# Fitting a minibinder to a death-on-curing family protein

A protein surface that mixes oily and charged side chains poses an awkward problem: a partner has to cover the nonpolar parts without stranding the charges away from water. The target here, a death-on-curing family protein from Campylobacterales, offered such a site, with phenylalanine, methionine and isoleucine among lysines and acidic residues.

Target sequence: MKYIELSEAIAIHEKIIEKTGGLSGYNETQIGYLASALEHIKNDDYYPTITDKITHLIFSCVKFHPFADGNKRTSIFLGMHFLDLDGKYNDKFAEVMEDIVVGVADDSITKDDLNQILQNFIDKNISNK

Starting minibinder, 63 residues long: MDDNLSPNDRAMFELLELADKEYRRTGGRFTADDTVRKFRDKMRSLGPRDLTSVARFVIFSLQ

Modelled complex:
Amino acid sequence: MKYIELSEAIAIHEKIIEKTGGLSGYNETQIGYLASALEHIKNDDYYPTITDKITHLIFSCVKFHPFADGNKRTSIFLGMHFLDLDGKYNDKFAEVMEDIVVGVADDSITKDDLNQILQNFIDKNISNK
Amino acid sequence: MDDNLSPNDRAMFELLELADKEYRRTGGRFTADDTVRKFRDKMRSLGPRDLTSVARFVIFSLQ
């Protein structure tokens, strides 16, 4: 399985801000939490499924607020990119996630809720061959 | 940097650029439906995709 490195996540964020507006850059301390999340999801003992890995990635990007702006947009794009690296790109992912990441940010959607939503999406729309 | 982007990433960023120009020109009134109407052939040329779903995310990203 291929994984997103921190440098790639930062580059994706810079491109999103360039194309969609907002403040560029990241918080030096909080970017460390995203870097840790990107490394931790490589461990199958704690994150055994792609659903577990993508849940932690998206939740961390939204909740830890590593970037100055665009953390919700970036979390969706990173999740979409992560699926694509595993050959599981689905063009409905971003639309489904729009309201979901807002709910993660305002605490109306828990990490367990996010995990279930992502599991349902993957089961319904993505082959696990 | 751009060499690390997947074809799907490149397609999405190209659509964001095109839609951003129209979004700015219209004072923020360019919708997901407008995006599909104006860029349908371009979106299809970038590969198989659900045009409505992609357009909604593109407009979401500009708001």

Each round made one change to the running best, initially this starting design, and was compared against it. All structures and binding effects described here were computed, and none was measured.

## Round 1: Methionine 12 to tyrosine

Met12, in the binder's first helix, lay against the target's Phe77 and Met80. With tyrosine there, the design ranked far lower and could not be placed reliably on the target. A rigid ring with a polar tip probably suited this oily patch less than flexible methionine did.

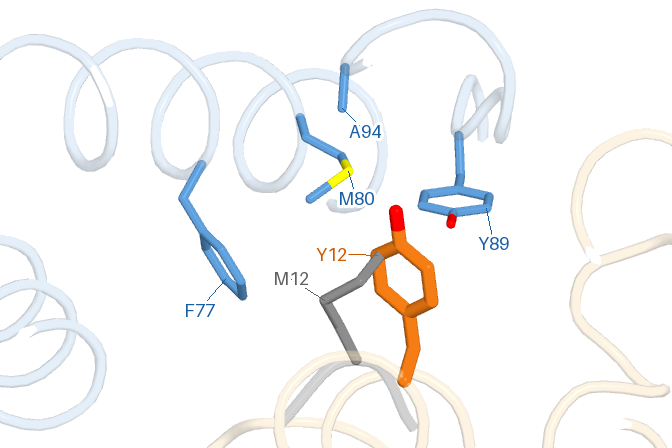
Methionine 12 to tyrosine, overlaid on the earlier pose, with the old side chain gray, the new one orange, and target residues Phe77, Met80, Tyr89 and Ala94 blue. Only one of the repeated predictions is pictured each time, with dashes for its possible hydrogen bonds; the discussion ignores those that don't recur across predictions.

## Round 2: Phenylalanine 60 to aspartate

In the binder's third helix, Phe60 rested on the target's Glu98. Aspartate brought a large predicted loss and left the binding geometry uncertain. Setting one negative charge beside another was the likely cause, perhaps compounded by losing the ring's packing.

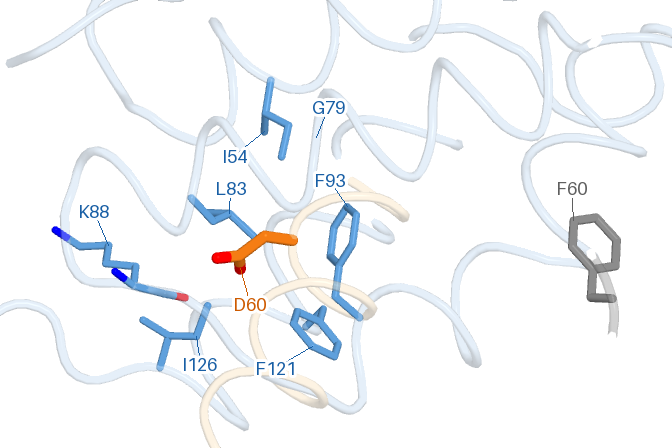
Phenylalanine 60 to aspartate, overlaid on the earlier pose, with target residues including Leu83, Phe93 and Phe121.

## Round 3: Valine 54 to lysine

Val54, also in the third helix, touched the target's Asp91. The lysine variant was predicted to bind far worse, with no dependable placement. Although lysine can pair with aspartate, this spot may have had room only for a compact side chain.

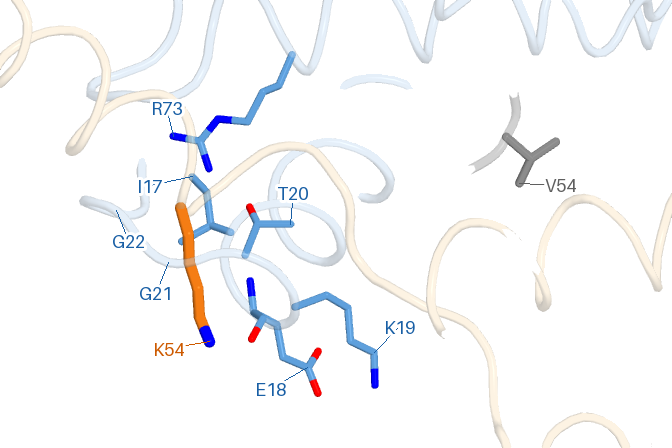
Valine 54 to lysine, overlaid on the earlier pose, with target residues including Lys19, Thr20 and Arg73.

## Round 4: Serine 61 to threonine

The binder's Ser61, late in the third helix, only grazed the target's Thr20 and Arg73. Threonine ranked lower, and its contacts could not be assigned with confidence. Serine's faint contacts explained little, though threonine's branching near the backbone may have strained the helix.

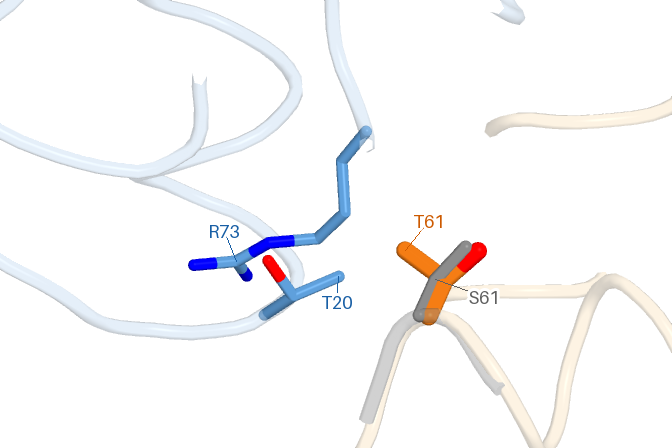
Serine 61 to threonine, with target residues Thr20 and Arg73.

## Round 5: Serine 61 to alanine

The same serine, at the fringe of the target's Thr20 and Arg73, next became alanine. The predicted effect was neutral, so serine stayed. Alanine brushed the same residues, suggesting that the hydroxyl contributed little and a small side chain sufficed.

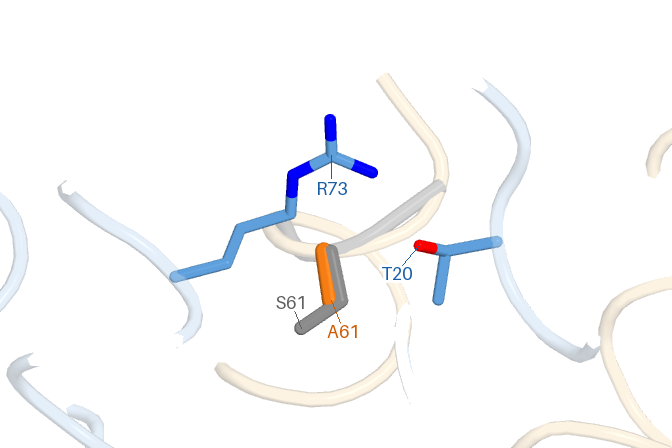
Serine 61 to alanine, with target residues Thr20 and Arg73.

## Round 6: Aspartate 50 to glutamate

From the loop before the binder's third helix, Asp50 contacted the target's Asp91 and Lys92, with a backbone hydrogen bond to Asp91. Glutamate produced a large predicted loss and no trustworthy model of the complex. Since the charge was unchanged, the extra length probably disturbed the loop's fit.

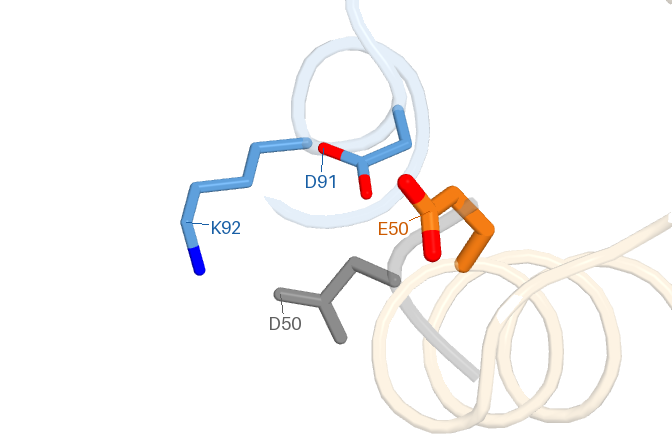
Aspartate 50 to glutamate, with target residues Asp91 and Lys92.

## Round 7: Aspartate 9 to glutamate

Asp9, in the binder's first helix, leaned on the target's Phe77 and His81, hydrogen-bonded to that histidine, and sat near the like-charged Asp84. With glutamate, the predicted effect was negative. No clear binding arrangement emerged, but a longer acid may have been harder to accommodate between aromatic and acidic neighbors.

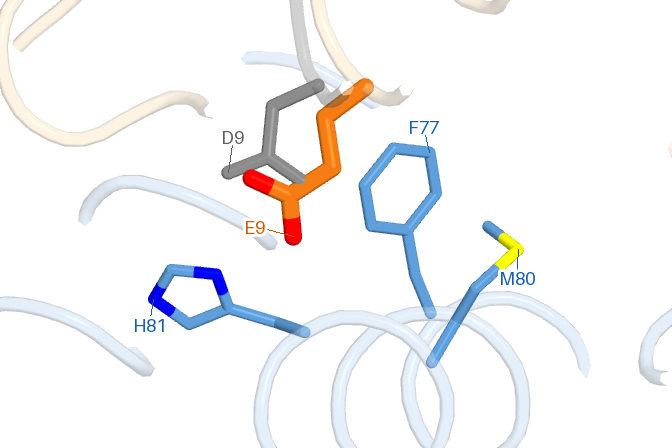
Aspartate 9 to glutamate, with target residues Phe77, Met80 and His81.

## Round 8: Phenylalanine 57 to asparagine

Phe57 reached from the binder's third helix to the target's Ile76 and Ala94 and shared a backbone hydrogen bond with Glu98. Asparagine ranked far lower, leaving the binder's position in doubt. A small polar amide presumably could not replace the ring's nonpolar contact.

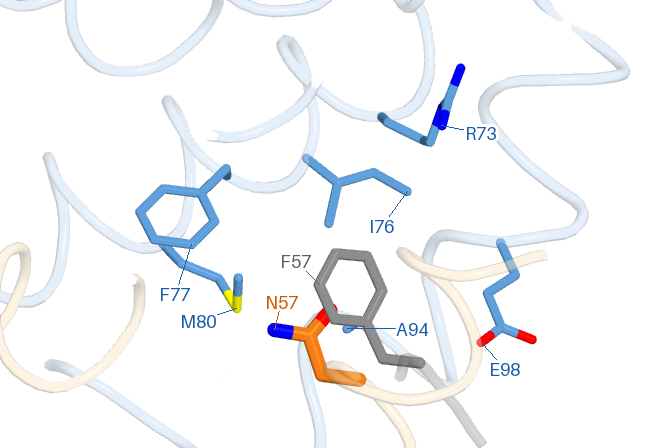
Phenylalanine 57 to asparagine, with target residues including Ile76, Phe77, Ala94 and Glu98.

## Round 9: Phenylalanine 60 to arginine

The binder's Phe60, lying against the target's Glu98, was changed to arginine. This design ranked higher and became the running best.

Arg60 kept that packing and formed salt bridges with the target's Glu98 and Asp99. Charge complementarity would explain both this gain and the loss with aspartate. Elsewhere, the binder's Ser53 gained a hydrogen bond to the backbone of target Asp91 but stopped packing against Glu95, and binder Asp9 lost contact with target Phe77.

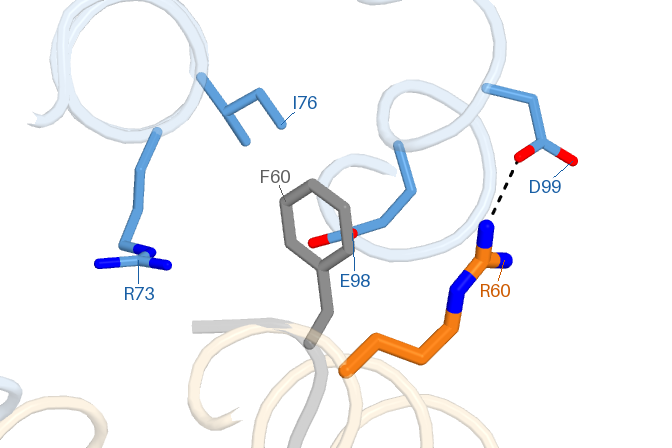
Phenylalanine 60 to arginine, with target residues Arg73, Ile76, Glu98 and Asp99.

## Round 10: Phenylalanine 57 to tyrosine

The binder's Phe57 now nestled among the target's Ile76, Phe77, Ala94 and Glu98. Tyrosine was predicted to bind far worse and gave no reliable complex. It added only a hydroxyl, so, taken with asparagine, the result suggested a snug site intolerant of polar groups.

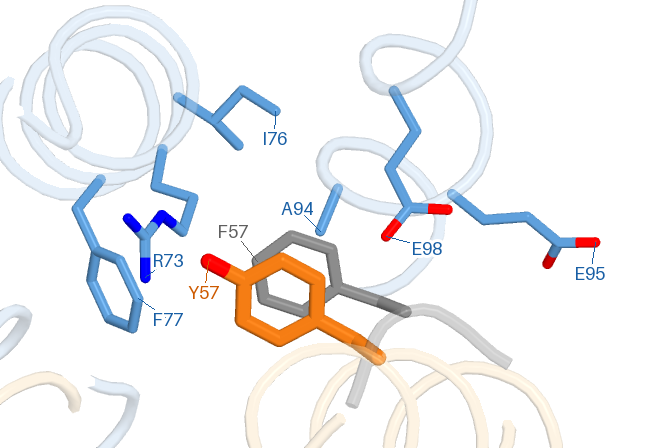
Phenylalanine 57 to tyrosine, with target residues including Ile76, Phe77, Ala94 and Glu98.

## Round 11: Leucine 5 to glycine

Leu5, in the binder's opening loop, made only glancing contact with the target's Ile12 and Lys15. Glycine caused a large predicted loss, with the interface unresolved. Such light contacts did not explain the drop, though glycine may have made the loop too flexible.

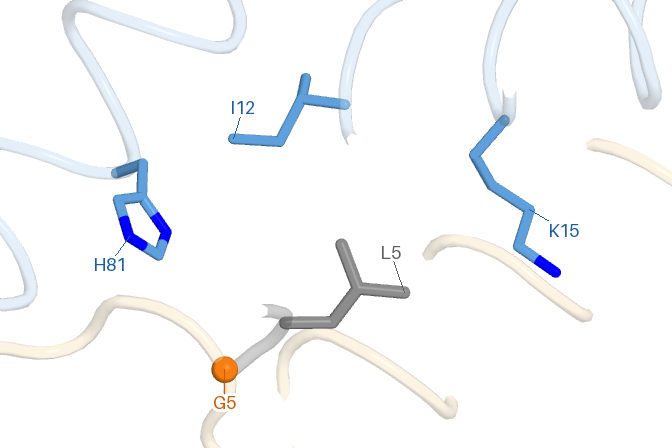
Leucine 5 to glycine, overlaid on the earlier pose, with target residues Ile12, Lys15 and His81.

## Round 12: Arginine 56 to valine

On the binder's third helix, Arg56 lay along the target's Glu95 and formed a salt bridge with it. The valine variant ranked lower and lacked a convincing bound position. A short nonpolar side chain probably left that glutamate short of a polar partner.

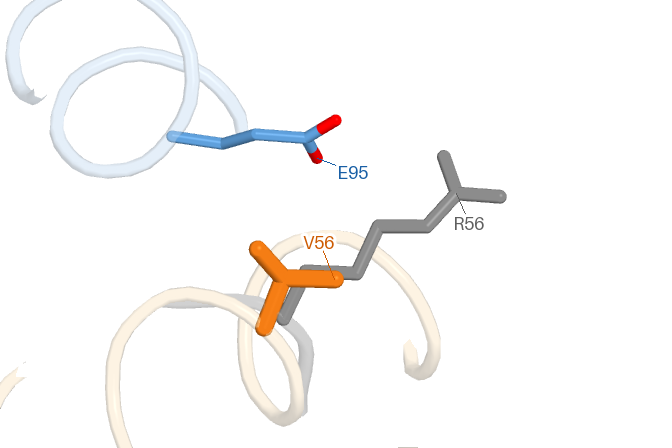
Arginine 56 to valine, with target residue Glu95.

## Round 13: Proline 48 to phenylalanine

Pro48, in the loop before the binder's third helix, scarcely reached the target's Asp91. Phenylalanine delivered a large predicted gain and joined Arg60 in the running best.

The new ring settled against Asp91. The binder's Arg49 traded a salt bridge with that aspartate for a backbone hydrogen bond, while Ser53 lost its hydrogen bond to it. Farther off, binder Leu5 packed against target Ile12 and Lys15, and binder Asp9 no longer sat close to target Asp84. The gain may have come from the larger contact surface, from freeing the loop of proline's constraint, or both.

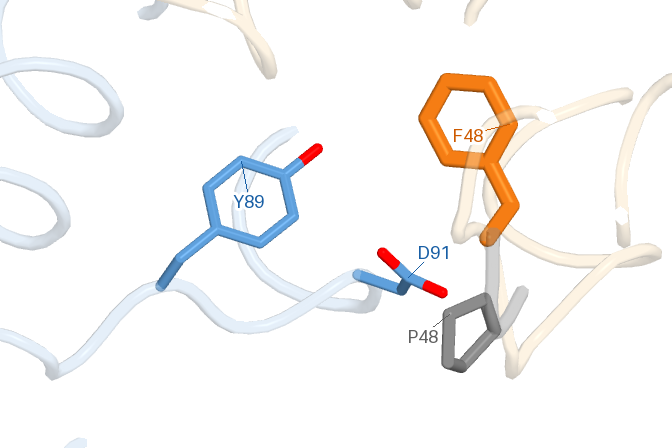
Proline 48 to phenylalanine, with target residues Tyr89 and Asp91.

## Round 14: Aspartate 9 to valine

At this stage, the binder's Asp9 touched and hydrogen-bonded to the target's His81. The valine variant was predicted to bind better and took over as the running best.

Val9 gave up that bond but packed against the target's Phe77, Met80 and His81. A compact nonpolar group probably matched this patch better than either acid. The binder's Ser6 also gained packing and a backbone hydrogen bond with His81. Binder Asn4 left target Ala11 and hydrogen-bonded to Glu8, while binder Ser61 eased away from target Arg73.

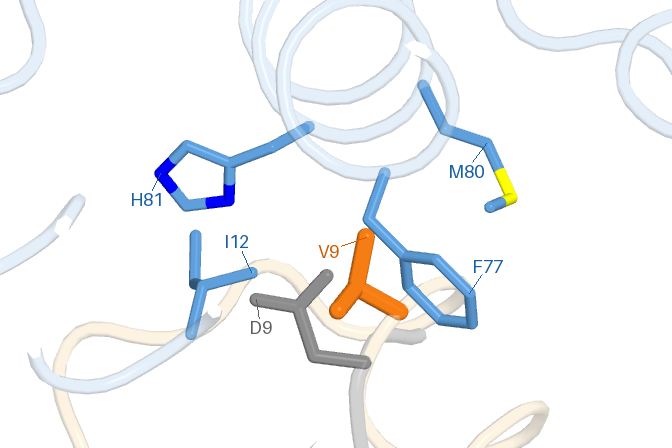
Aspartate 9 to valine, with target residues Ile12, Phe77, Met80 and His81.

## Round 15: Arginine 56 to asparagine

The binder's Arg56 still held its salt bridge to the target's Glu95. Asparagine ranked about level, so arginine was retained. Asn56 touched Glu95 and hydrogen-bonded to it, suggesting that a polar partner, which valine could not supply, mattered more than charge. Binder Ser61 regained its packing with target Arg73, and binder Asn4 lost its bond to target Glu8.

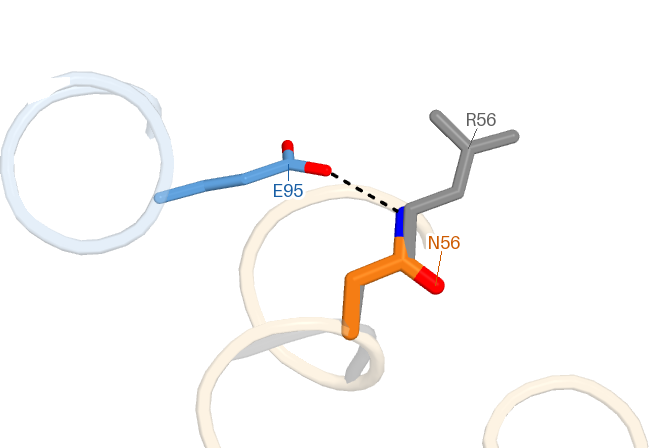
Arginine 56 to asparagine, with target residue Glu95.

## Round 16: Aspartate 20 to alanine

Asp20, in the binder's first helix, just skimmed the target's Lys19. Alanine brought neither a clear predicted gain nor a loss and was not carried forward. Its contact with Lys19 was similarly faint, and binder Asn4 lost its hydrogen bond to target Glu8. The aspartate was probably too peripheral for its charge to matter much.

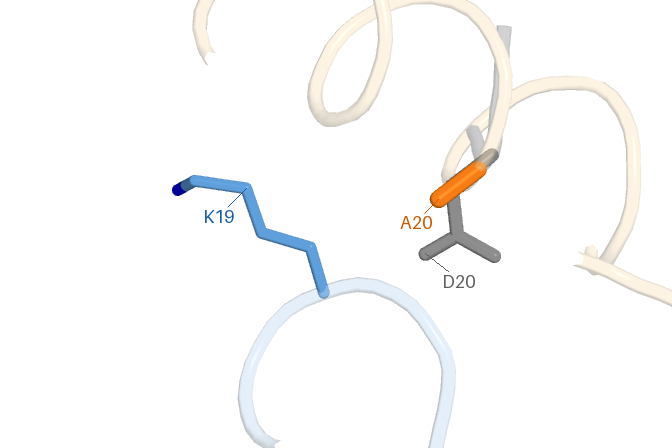
Aspartate 20 to alanine, with target residue Lys19.

## Round 17: Phenylalanine 13 to aspartate

From the binder's first helix, Phe13 pressed against the target's Lys15, Ile16, Lys19 and Phe77. The predicted effect of aspartate was strongly negative, and no credible placement emerged. Any attraction to the lysines apparently could not make up for losing a broad nonpolar contact.

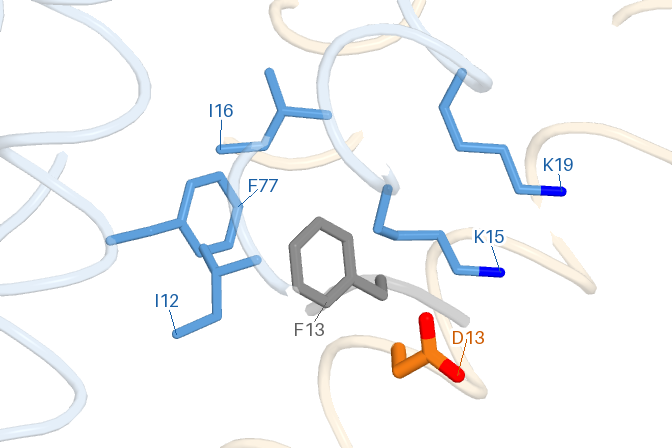
Phenylalanine 13 to aspartate, with target residues Ile12, Lys15, Ile16, Lys19 and Phe77.

## The overall best design

The design from round 14 ranked far higher than the start and had a confidently predicted interface. It combined aspartate 9 to valine, proline 48 to phenylalanine and phenylalanine 60 to arginine.

Its sequence: MDDNLSPNVRAMFELLELADKEYRRTGGRFTADDTVRKFRDKMRSLGFRDLTSVARFVIRSLQ

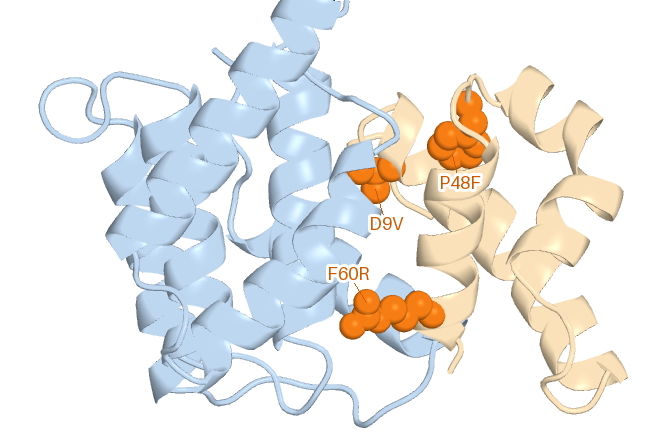
The whole final complex, with the target pale blue, the binder pale orange, and the side chains that differ from the start as orange spheres.

## What this target wants from a binder

The predictions favored nonpolar side chains over the target's Ile16, Ile76, Phe77 and Met80: valine at binder position 9, methionine at 12, and phenylalanine at 13 and 57. The acids beside this patch were best met by polar partners, with arginine at 60 for the target's Glu98 and Asp99, and arginine or asparagine at 56 for Glu95.

Around the target's Asp91, shape appeared to matter more than charge, and the preferred binder residues were Phe48, Asp50 and Val54. Binder position 61 accepted serine or alanine, and position 20 aspartate or alanine.

The predictions argued against polar groups on the oily patch, even a tyrosine hydroxyl, and against an acid at binder position 60. They also disfavored glycine at 5, glutamate at 50, lysine at 54, valine at 56 and threonine at 61.